The target is RNA 2',3'-cyclic phosphodiesterase from Arhodomonas.

Target sequence: MSGEVPHQRLFFALWPSAGVRRRLEAVAWRVQRGRRVPAINLHLTLVFLGRCDAAARVRAVTAANVLAASVPAAFRLHLDRAGVWRRQGIAYLAPGAPPEALGDLAEGLASTLAAHGLPRERRRFRPHVTLARRAGTPPPEPDPVDWPVTGFRLLSSEQGPDGVRYRCLGHWPLAGRGVGGEPPL

Starting binder sequence: DEEELKDKLEKQIIEFLKAFAFIEFARLEGIKKDSDNSYYAFVRLYNKKTKKYVIQAFFFFID

The predicted pose of the binder on its target:
Amino acid sequence: MSGEVPHQRLFFALWPSAGVRRRLEAVAWRVQRGRRVPAINLHLTLVFLGRCDAAARVRAVTAANVLAASVPAAFRLHLDRAGVWRRQGIAYLAPGAPPEALGDLAEGLASTLAAHGLPRERRRFRPHVTLARRAGTPPPEPDPVDWPVTGFRLLSSEQGPDGVRYRCLGHWPLAGRGVGGEPPL
Amino acid sequence: DEEELKDKLEKQIIEFLKAFAFIEFARLEGIKKDSDNSYYAFVRLYNKKTKKYVIQAFFFFID
């Protein structure tokens, strides 16, 4: 006997501030063909979990808390490489030289999630911001986007009447340079 | 009431932190309500692996 359990499509992501979002949107407008991602939906996915029930959501939050206990570093992204994945029709902006802390965050989160029964995708981490779908060309000559990264989020995706919507289910800060470097005395 | 809420959250934090041998010092600095049944706990801690003192946020559900 199997009942249908409500599921959410969950993922962890970096979520841009309003200023970063505006700059990403400006780059997206230079994509000449395709369906542009609405500015409010622009993000950089760290780990995609797919369909999750309520128990899996609790495990995801627990895994994020475990990772947070290791005090992952804050960092800056420099998004300066435009591209297109022609098979998928995805135009994107990415870091040409990803900071080591970004890879550490994504790997640490994926490993901790796997330890909590949420195995990661097998494919390597390819950090990017999707700018448009059904696209055949990248944005020409993108202005680089500087993105100070100070946290990560757990989000659900829901299909609404005006397209996909993302809802924040949890938010964890990253430690800044020298934050809490002093002893507590 | 607010005191009962803090007590529940503190018990959850203590139980959670027991799992981490690399945490030597931890002190609850504050809480912030997120929704009806969810809260952030801000904890001052020393992480022996990173050798850093920070205030870190953790997210908990409370019934």
């Amino acid at each position: 006997m199997s009942g249908e359990v409500p599921h959410q499509r969950l993922f962890f992501a970096l979520w841009p501030s309003a200023g970063v979002r505006r700059r990403l949107e400006a780059v997206a407008w230079r994509v000449q063909r395709g369906r542009r991602v609405p500015a409010i939906n622009l993000h950089l996915t760290l780990v995609f979990l797919g369909r999750c029930d309520a128990a899996a959501r609790v495990r995801a939050v627990t895994a994020a808390n475990v990772l947070a206990a290791s005090v992952p570093a804050a960092f800056r992204l420099h998004l300066d490489r435009a591209g297109v994945w022609r098979r998928q029709g995805i135009a994107y902006l990415a870091p040409g030289a990803p900071p080591e802390a970004l890879g550490d965050l994504a790997e640490g989160l994926a490993s901790t999630l796997a330890a909590h029964g949420l195995p990661r995708e097998r494919r390597r981490f390819r950090p990017h911001v999707t700018l448009a779908r059904r696209a055949g060309t990248p944005p020409p000559e993108p202005d680089p986007v500087d993105w100070p990264v100070t946290g990560f989020r757990l989000l659900s995706s829901e299909q609404g009447p005006d397209g996909v919507r993302y809802r924040c289910l949890g938010h964890w800060p990253l430690a800044g340079r020298g934050v809490g470097g002093e002893p507590p005395l | 009431d607010e005191e009962e809420l803090k007590d529940k959250l503190e018990k959850q934090i203590i139980e959670f932190l027991k799992a981490f041998a690399f945490i030597e010092f931890a002190r609850l600095e504050g809480i912030k309500k997120d929704s009806d049944n969810s809260y952030y706990a801000f904890v001052r801690l020393y992480n022996k692996k990173t050798k850093k003192y920070v205030i870190q946020a953790f997210f908990f559900f409370i019934d």

All structures and binding outcomes here are computer predictions based on a modelled interface, not measurements.

## Variant 1: positions 44 and 45

Changing the binder's R to M at position 44 and L to S at position 45 greatly weakened the modelled interaction. No reliable pose emerged, although R44 had made no stable target contact and L45 had only grazed target V71. The contacts did not explain the loss.

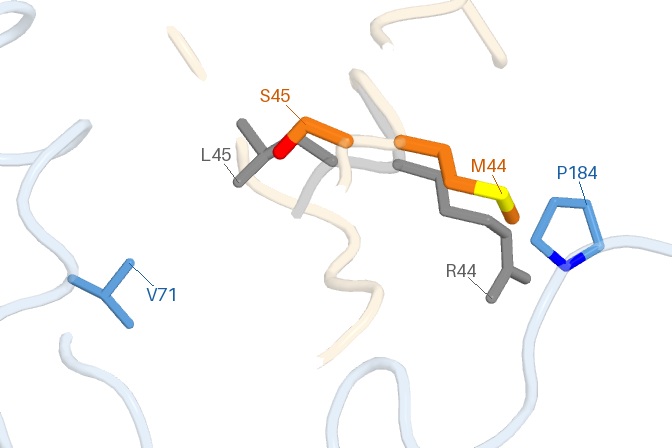
R to M at position 44 and L to S at position 45 near target V71 and P184, with old side chains gray, new ones orange and target residues blue. These views use one predicted model apiece and draw its polar contacts as dashes; the description keeps to bonds found in a majority of the models.

## Variant 2: positions 57 and 61

With A to V at position 57 and F to Y at position 61, both in the binder's third strand, the modelled interaction weakened. V57 still lay against target P173, while Y61 kept its contact with target V61 and added a hydrogen bond to the L169 backbone. These contacts offered no clear cause.

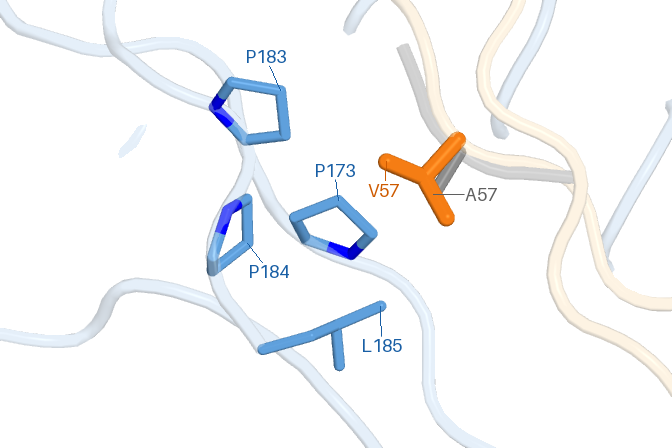
A to V at position 57, with target P173, P183, P184 and L185.

## Variant 3: positions 25 and 50

F to A at position 25 and T to F at position 50 gave a weaker modelled interaction. The new loop residue F50 reached target V71 and R177, whereas position 25 made no lasting contact in either form. Removing its ring may have cost the binder internal packing.

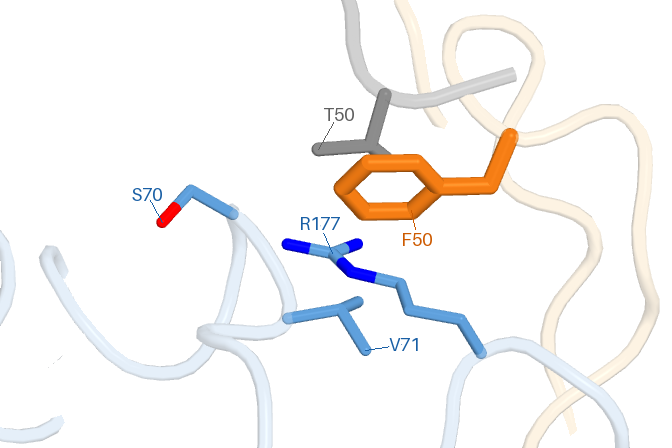
T to F at position 50, with target S70, V71 and R177.

## Variant 4: positions 57 and 58

After A to I at position 57 and F to L at position 58, the modelled interaction was far weaker. The binder could not be placed reliably. A57 had touched target P173, and F58 had covered N65, A68 and A69 on a target helix, a patch that leucine may fill less well.

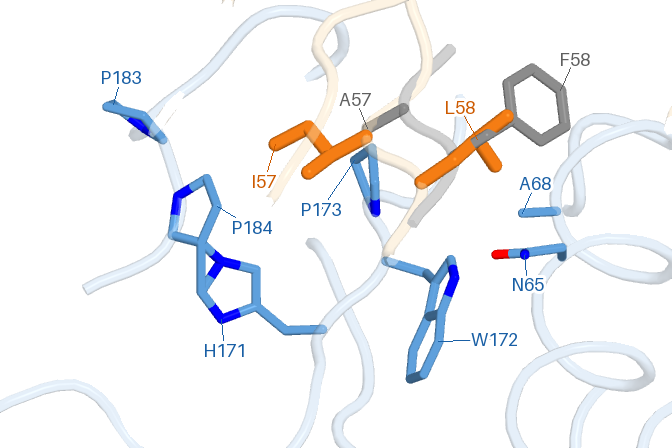
A to I at position 57 and F to L at position 58, with target N65, A68, H171, W172 and P173.

## Variant 5: positions 16 and 53

F to Y at position 16 and Y to F at position 53 weakened the modelled interaction. On the binder's helix, position 16 traded packing against target V66 for a hydrogen bond to its backbone. Position 53 lost its faint contact with target V179 and G180. Either change could have been responsible.

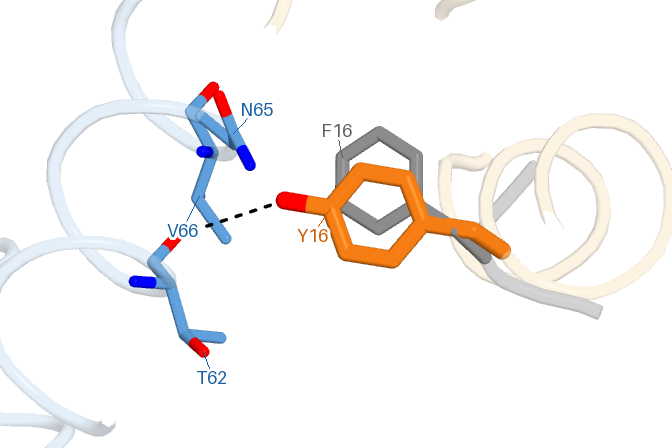
F to Y at position 16, with target T62, N65 and V66.

## Variant 6: positions 56 and 58

Pairing Q to R at position 56 with F to L at position 58 left the modelled interaction much weaker. The pose became uncertain. Q56 had hydrogen-bonded to the backbone of target A68, but suspicion fell on the loss of F58, shared with variant 4.

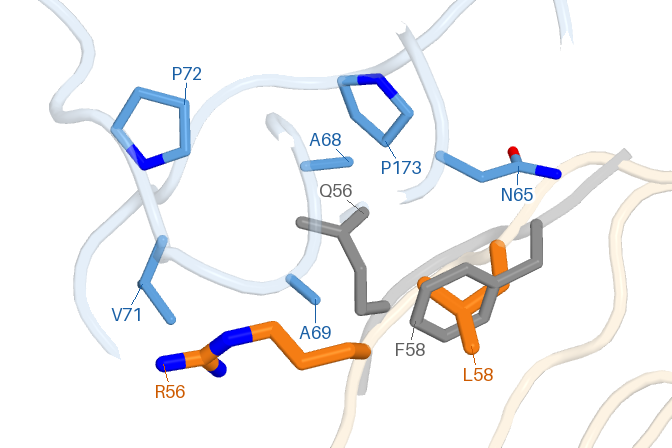
Q to R at position 56 and F to L at position 58, with target N65, A68, A69 and V71.

## Variant 7: positions 34 and 57

D to K at position 34 and A to Q at position 57 strengthened the modelled interaction. Unlike D34, K34 reached the target, hydrogen-bonding to the C168 backbone. Q57 kept the contact with target P173 and added hydrogen bonds to H171, including its backbone. Long polar side chains seemed to suit this target strand, though their contributions were not separated. This variant replaced the starting binder as the working design.

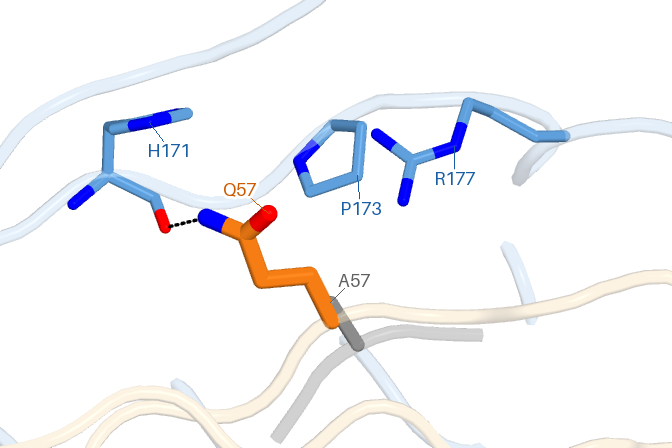
A to Q at position 57, with target H171, P173 and R177.

## Variant 8: positions 53 and 60

When Y to K at position 53 accompanied F to R at position 60, the modelled interaction weakened sharply. No dependable pose was found. Y53 had rested on target V179 and shared a backbone hydrogen bond with it, while F60 had only brushed target V61 and N65. Two new charges may have destabilized the binder's third strand.

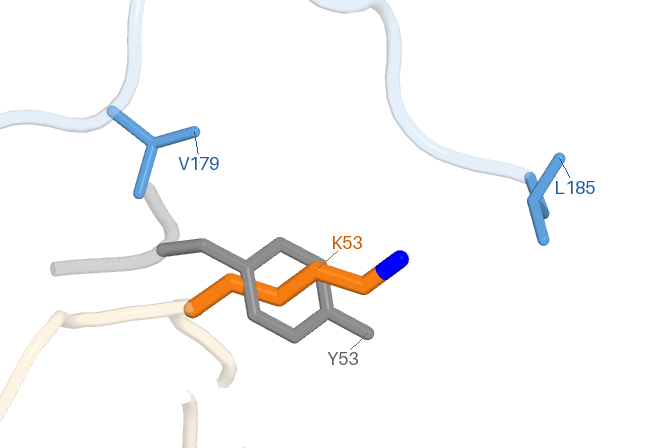
Y to K at position 53, laid onto the earlier design's pose, with target V179 and L185.

## Variant 9: positions 40 and 58

Y to Q at position 40 and F to L at position 58 produced a much weaker modelled interaction. Y40 had lain against target G170 and H171 and hydrogen-bonded to the H171 backbone. As in every variant with L58, the pose was unreliable, which suggested a need for the F58 ring without isolating it.

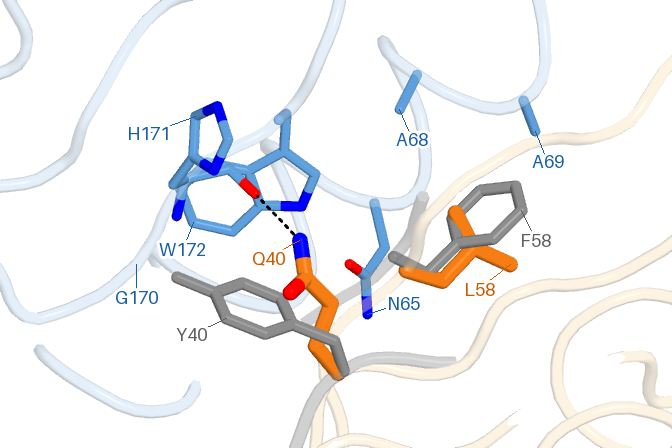
Y to Q at position 40 and F to L at position 58, with target N65, A68, A69, G170 and H171.

## Variant 10: positions 19 and 23

With A to Q at position 19 and I to V at position 23, the modelled interaction grew stronger. Q19 just reached target V66, while the shorter V23 lost contact with target A69. Contacts elsewhere with target R177 and V179 also disappeared, leaving the gain unexplained. Both changes entered the working design.

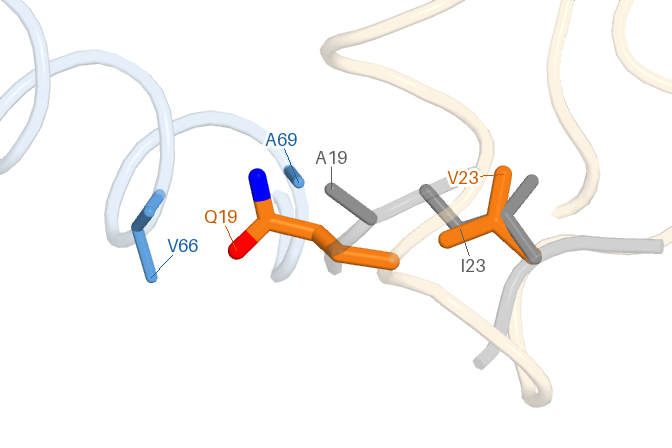
A to Q at position 19 and I to V at position 23, with target V66 and A69.

## Variant 11: positions 23 and 59

V to M at position 23 and F to L at position 59 made the modelled interaction stronger. M23 lightly touched target A69 and V71. L59 gave up target L169 and G170 but retained V61, W172 and a backbone hydrogen bond to N65. Binder K34, I55 and F61 gained contacts with target L169, V179 and V58, respectively, so the smaller leucine may have let the surfaces settle together. Both changes were carried forward.

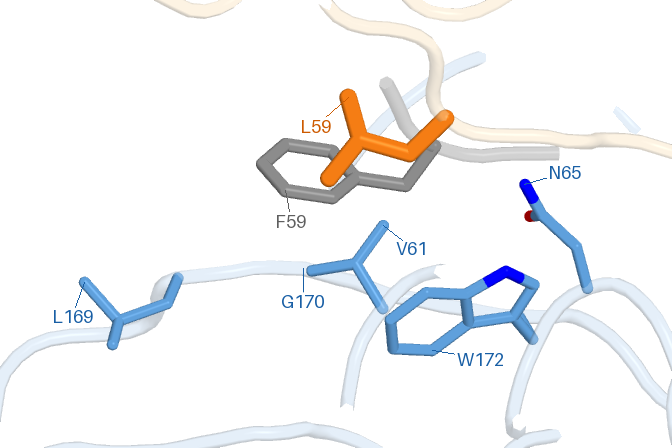
F to L at position 59, with target V61, N65, L169, G170 and W172.

## Variant 12: positions 42 and 63

The modelled interaction after F to Y at position 42 and D to N at position 63 was weaker. F42, in the binder's second strand, had rested on the target's V179–G181 loop, a contact Y42 lost. Position 63 engaged the target in neither form, making the added hydroxyl the likelier cause.

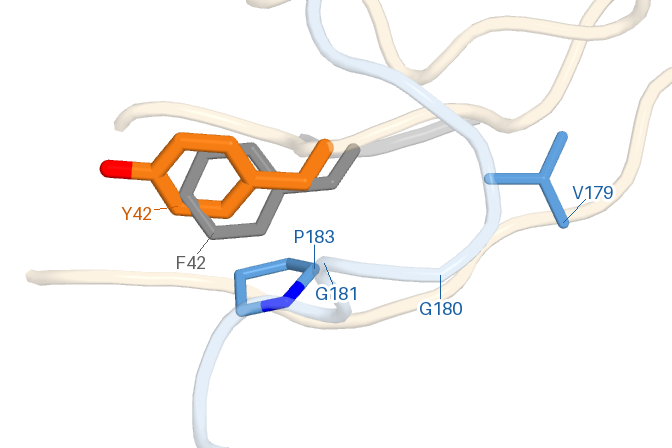
F to Y at position 42, with target V179, G180, G181 and P183.

## Variant 13: positions 32 and 38

K to R at position 32 with S to D at position 38 weakened the modelled interaction. D38 formed a new salt bridge with target R57. However, R32 lost the lysine's light contact with target G180–E182, and binder I55 left target V179, possibly loosening the hold on that loop.

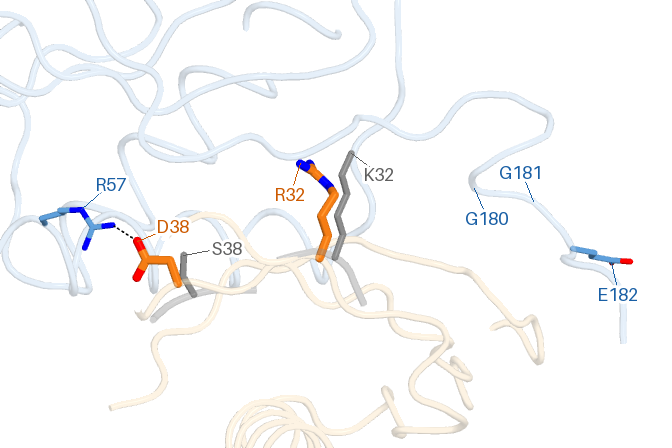
K to R at position 32 and S to D at position 38, with target R57, G180, G181 and E182.

## Variant 14: positions 16 and 56

F to V at position 16 and Q to R at position 56 left the modelled interaction about the same. V16 preserved the packing against target N65 and V66, and R56 hydrogen-bonded to the backbones of target A68 and P173. This tolerance of arginine further implicated L58 in variant 6. Neither change was kept.

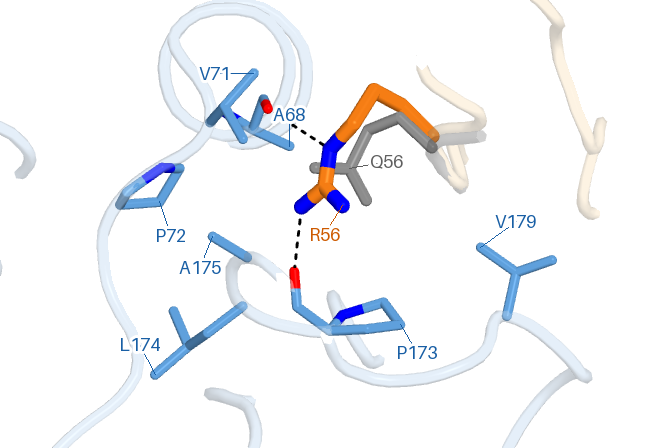
Q to R at position 56, with target A68, V71, P72 and P173.

## Variant 15: positions 20 and 42

Following F to Y at position 20 and F to A at position 42, the modelled interaction weakened markedly. Y20 still lay against target V66 and A69 and added a hydrogen bond to the V66 backbone. A42 lost the V179–G181 loop entirely, the more probable cause.

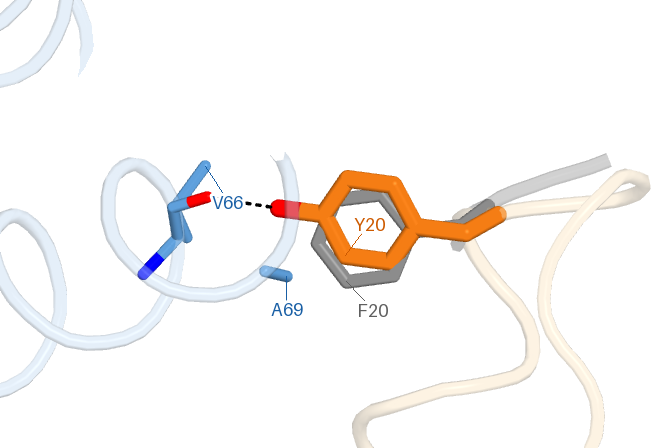
F to Y at position 20, with target V66 and A69.

## Variant 16: positions 38 and 56

S to D at position 38 and Q to R at position 56 barely altered the modelled interaction. The D38 salt bridge to target R57 and the R56 hydrogen bonds both recurred, and R56 took over the contact with target V71 from binder V54. The added polar contacts brought no net benefit, and the working design was retained.

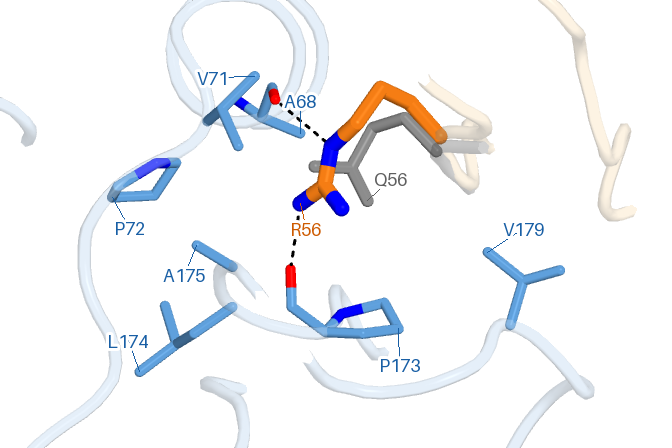
Q to R at position 56, with target A68, V71, P173 and V179.

## Variant 17: positions 40 and 42

Y to T at position 40 and F to S at position 42 severely weakened the modelled interaction. Y40 had packed against and hydrogen-bonded to target H171 and E182, and F42 had covered the adjoining loop. Neither replacement held the target, probably for lack of reach, and binder Q57 lost its hydrogen bond to the H171 backbone.

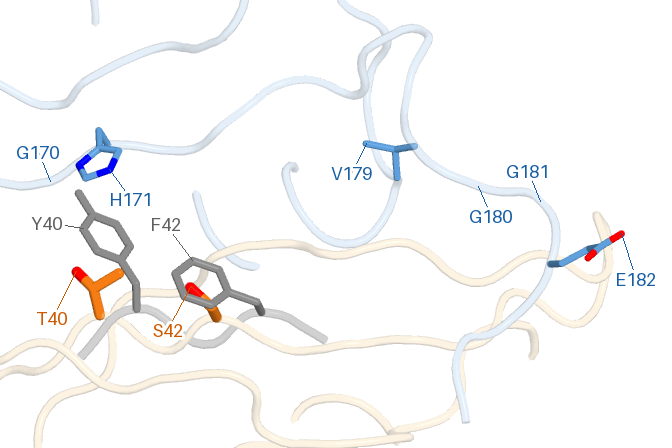
Y to T at position 40 and F to S at position 42, with target G170, H171 and V179–E182.

## The final design

Variant 11 was the best overall, with a confidently predicted interface and a far stronger modelled interaction than the starting binder. It carried Q19, M23, K34, Q57 and L59.

Final binder sequence: DEEELKDKLEKQIIEFLKQFAFMEFARLEGIKKKSDNSYYAFVRLYNKKTKKYVIQQFLFFID

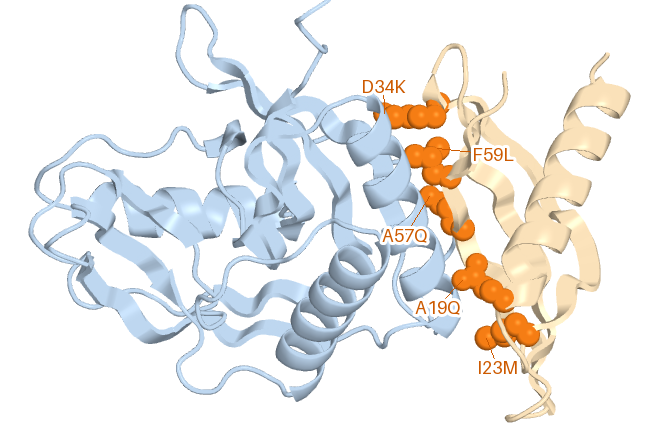
The final complex, with the target pale blue, the binder pale orange and side chains that differ from the start as orange spheres.

Along the target's V58–A69 helix, the predictions favored nonpolar binder side chains: F58 over N65, A68 and A69, leucine at 59 against V61 and W172, and F16, F20 and F61 alongside. Valine appeared acceptable at 16, and either glutamine or arginine at 56 could hydrogen-bond to the target's A68 backbone.

On the target's C168–P173 strand and V179–E182 loop, they favored long polar side chains beside aromatic rings. Binder K34 reached the C168 backbone and formed a salt bridge with E182, Y40 and Q57 hydrogen-bonded to the H171 backbone, and F42 covered the loop.

Although changes were always tested in pairs, the predictions argued against shrinking binder Y40 or F58, replacing F42, or placing valine or isoleucine at 57. Tyrosine at 16, 20 or 61 appeared only in variants with weaker modelled interactions, despite adding a hydrogen bond each time. Extra polar contacts alone did not ensure stronger predicted binding.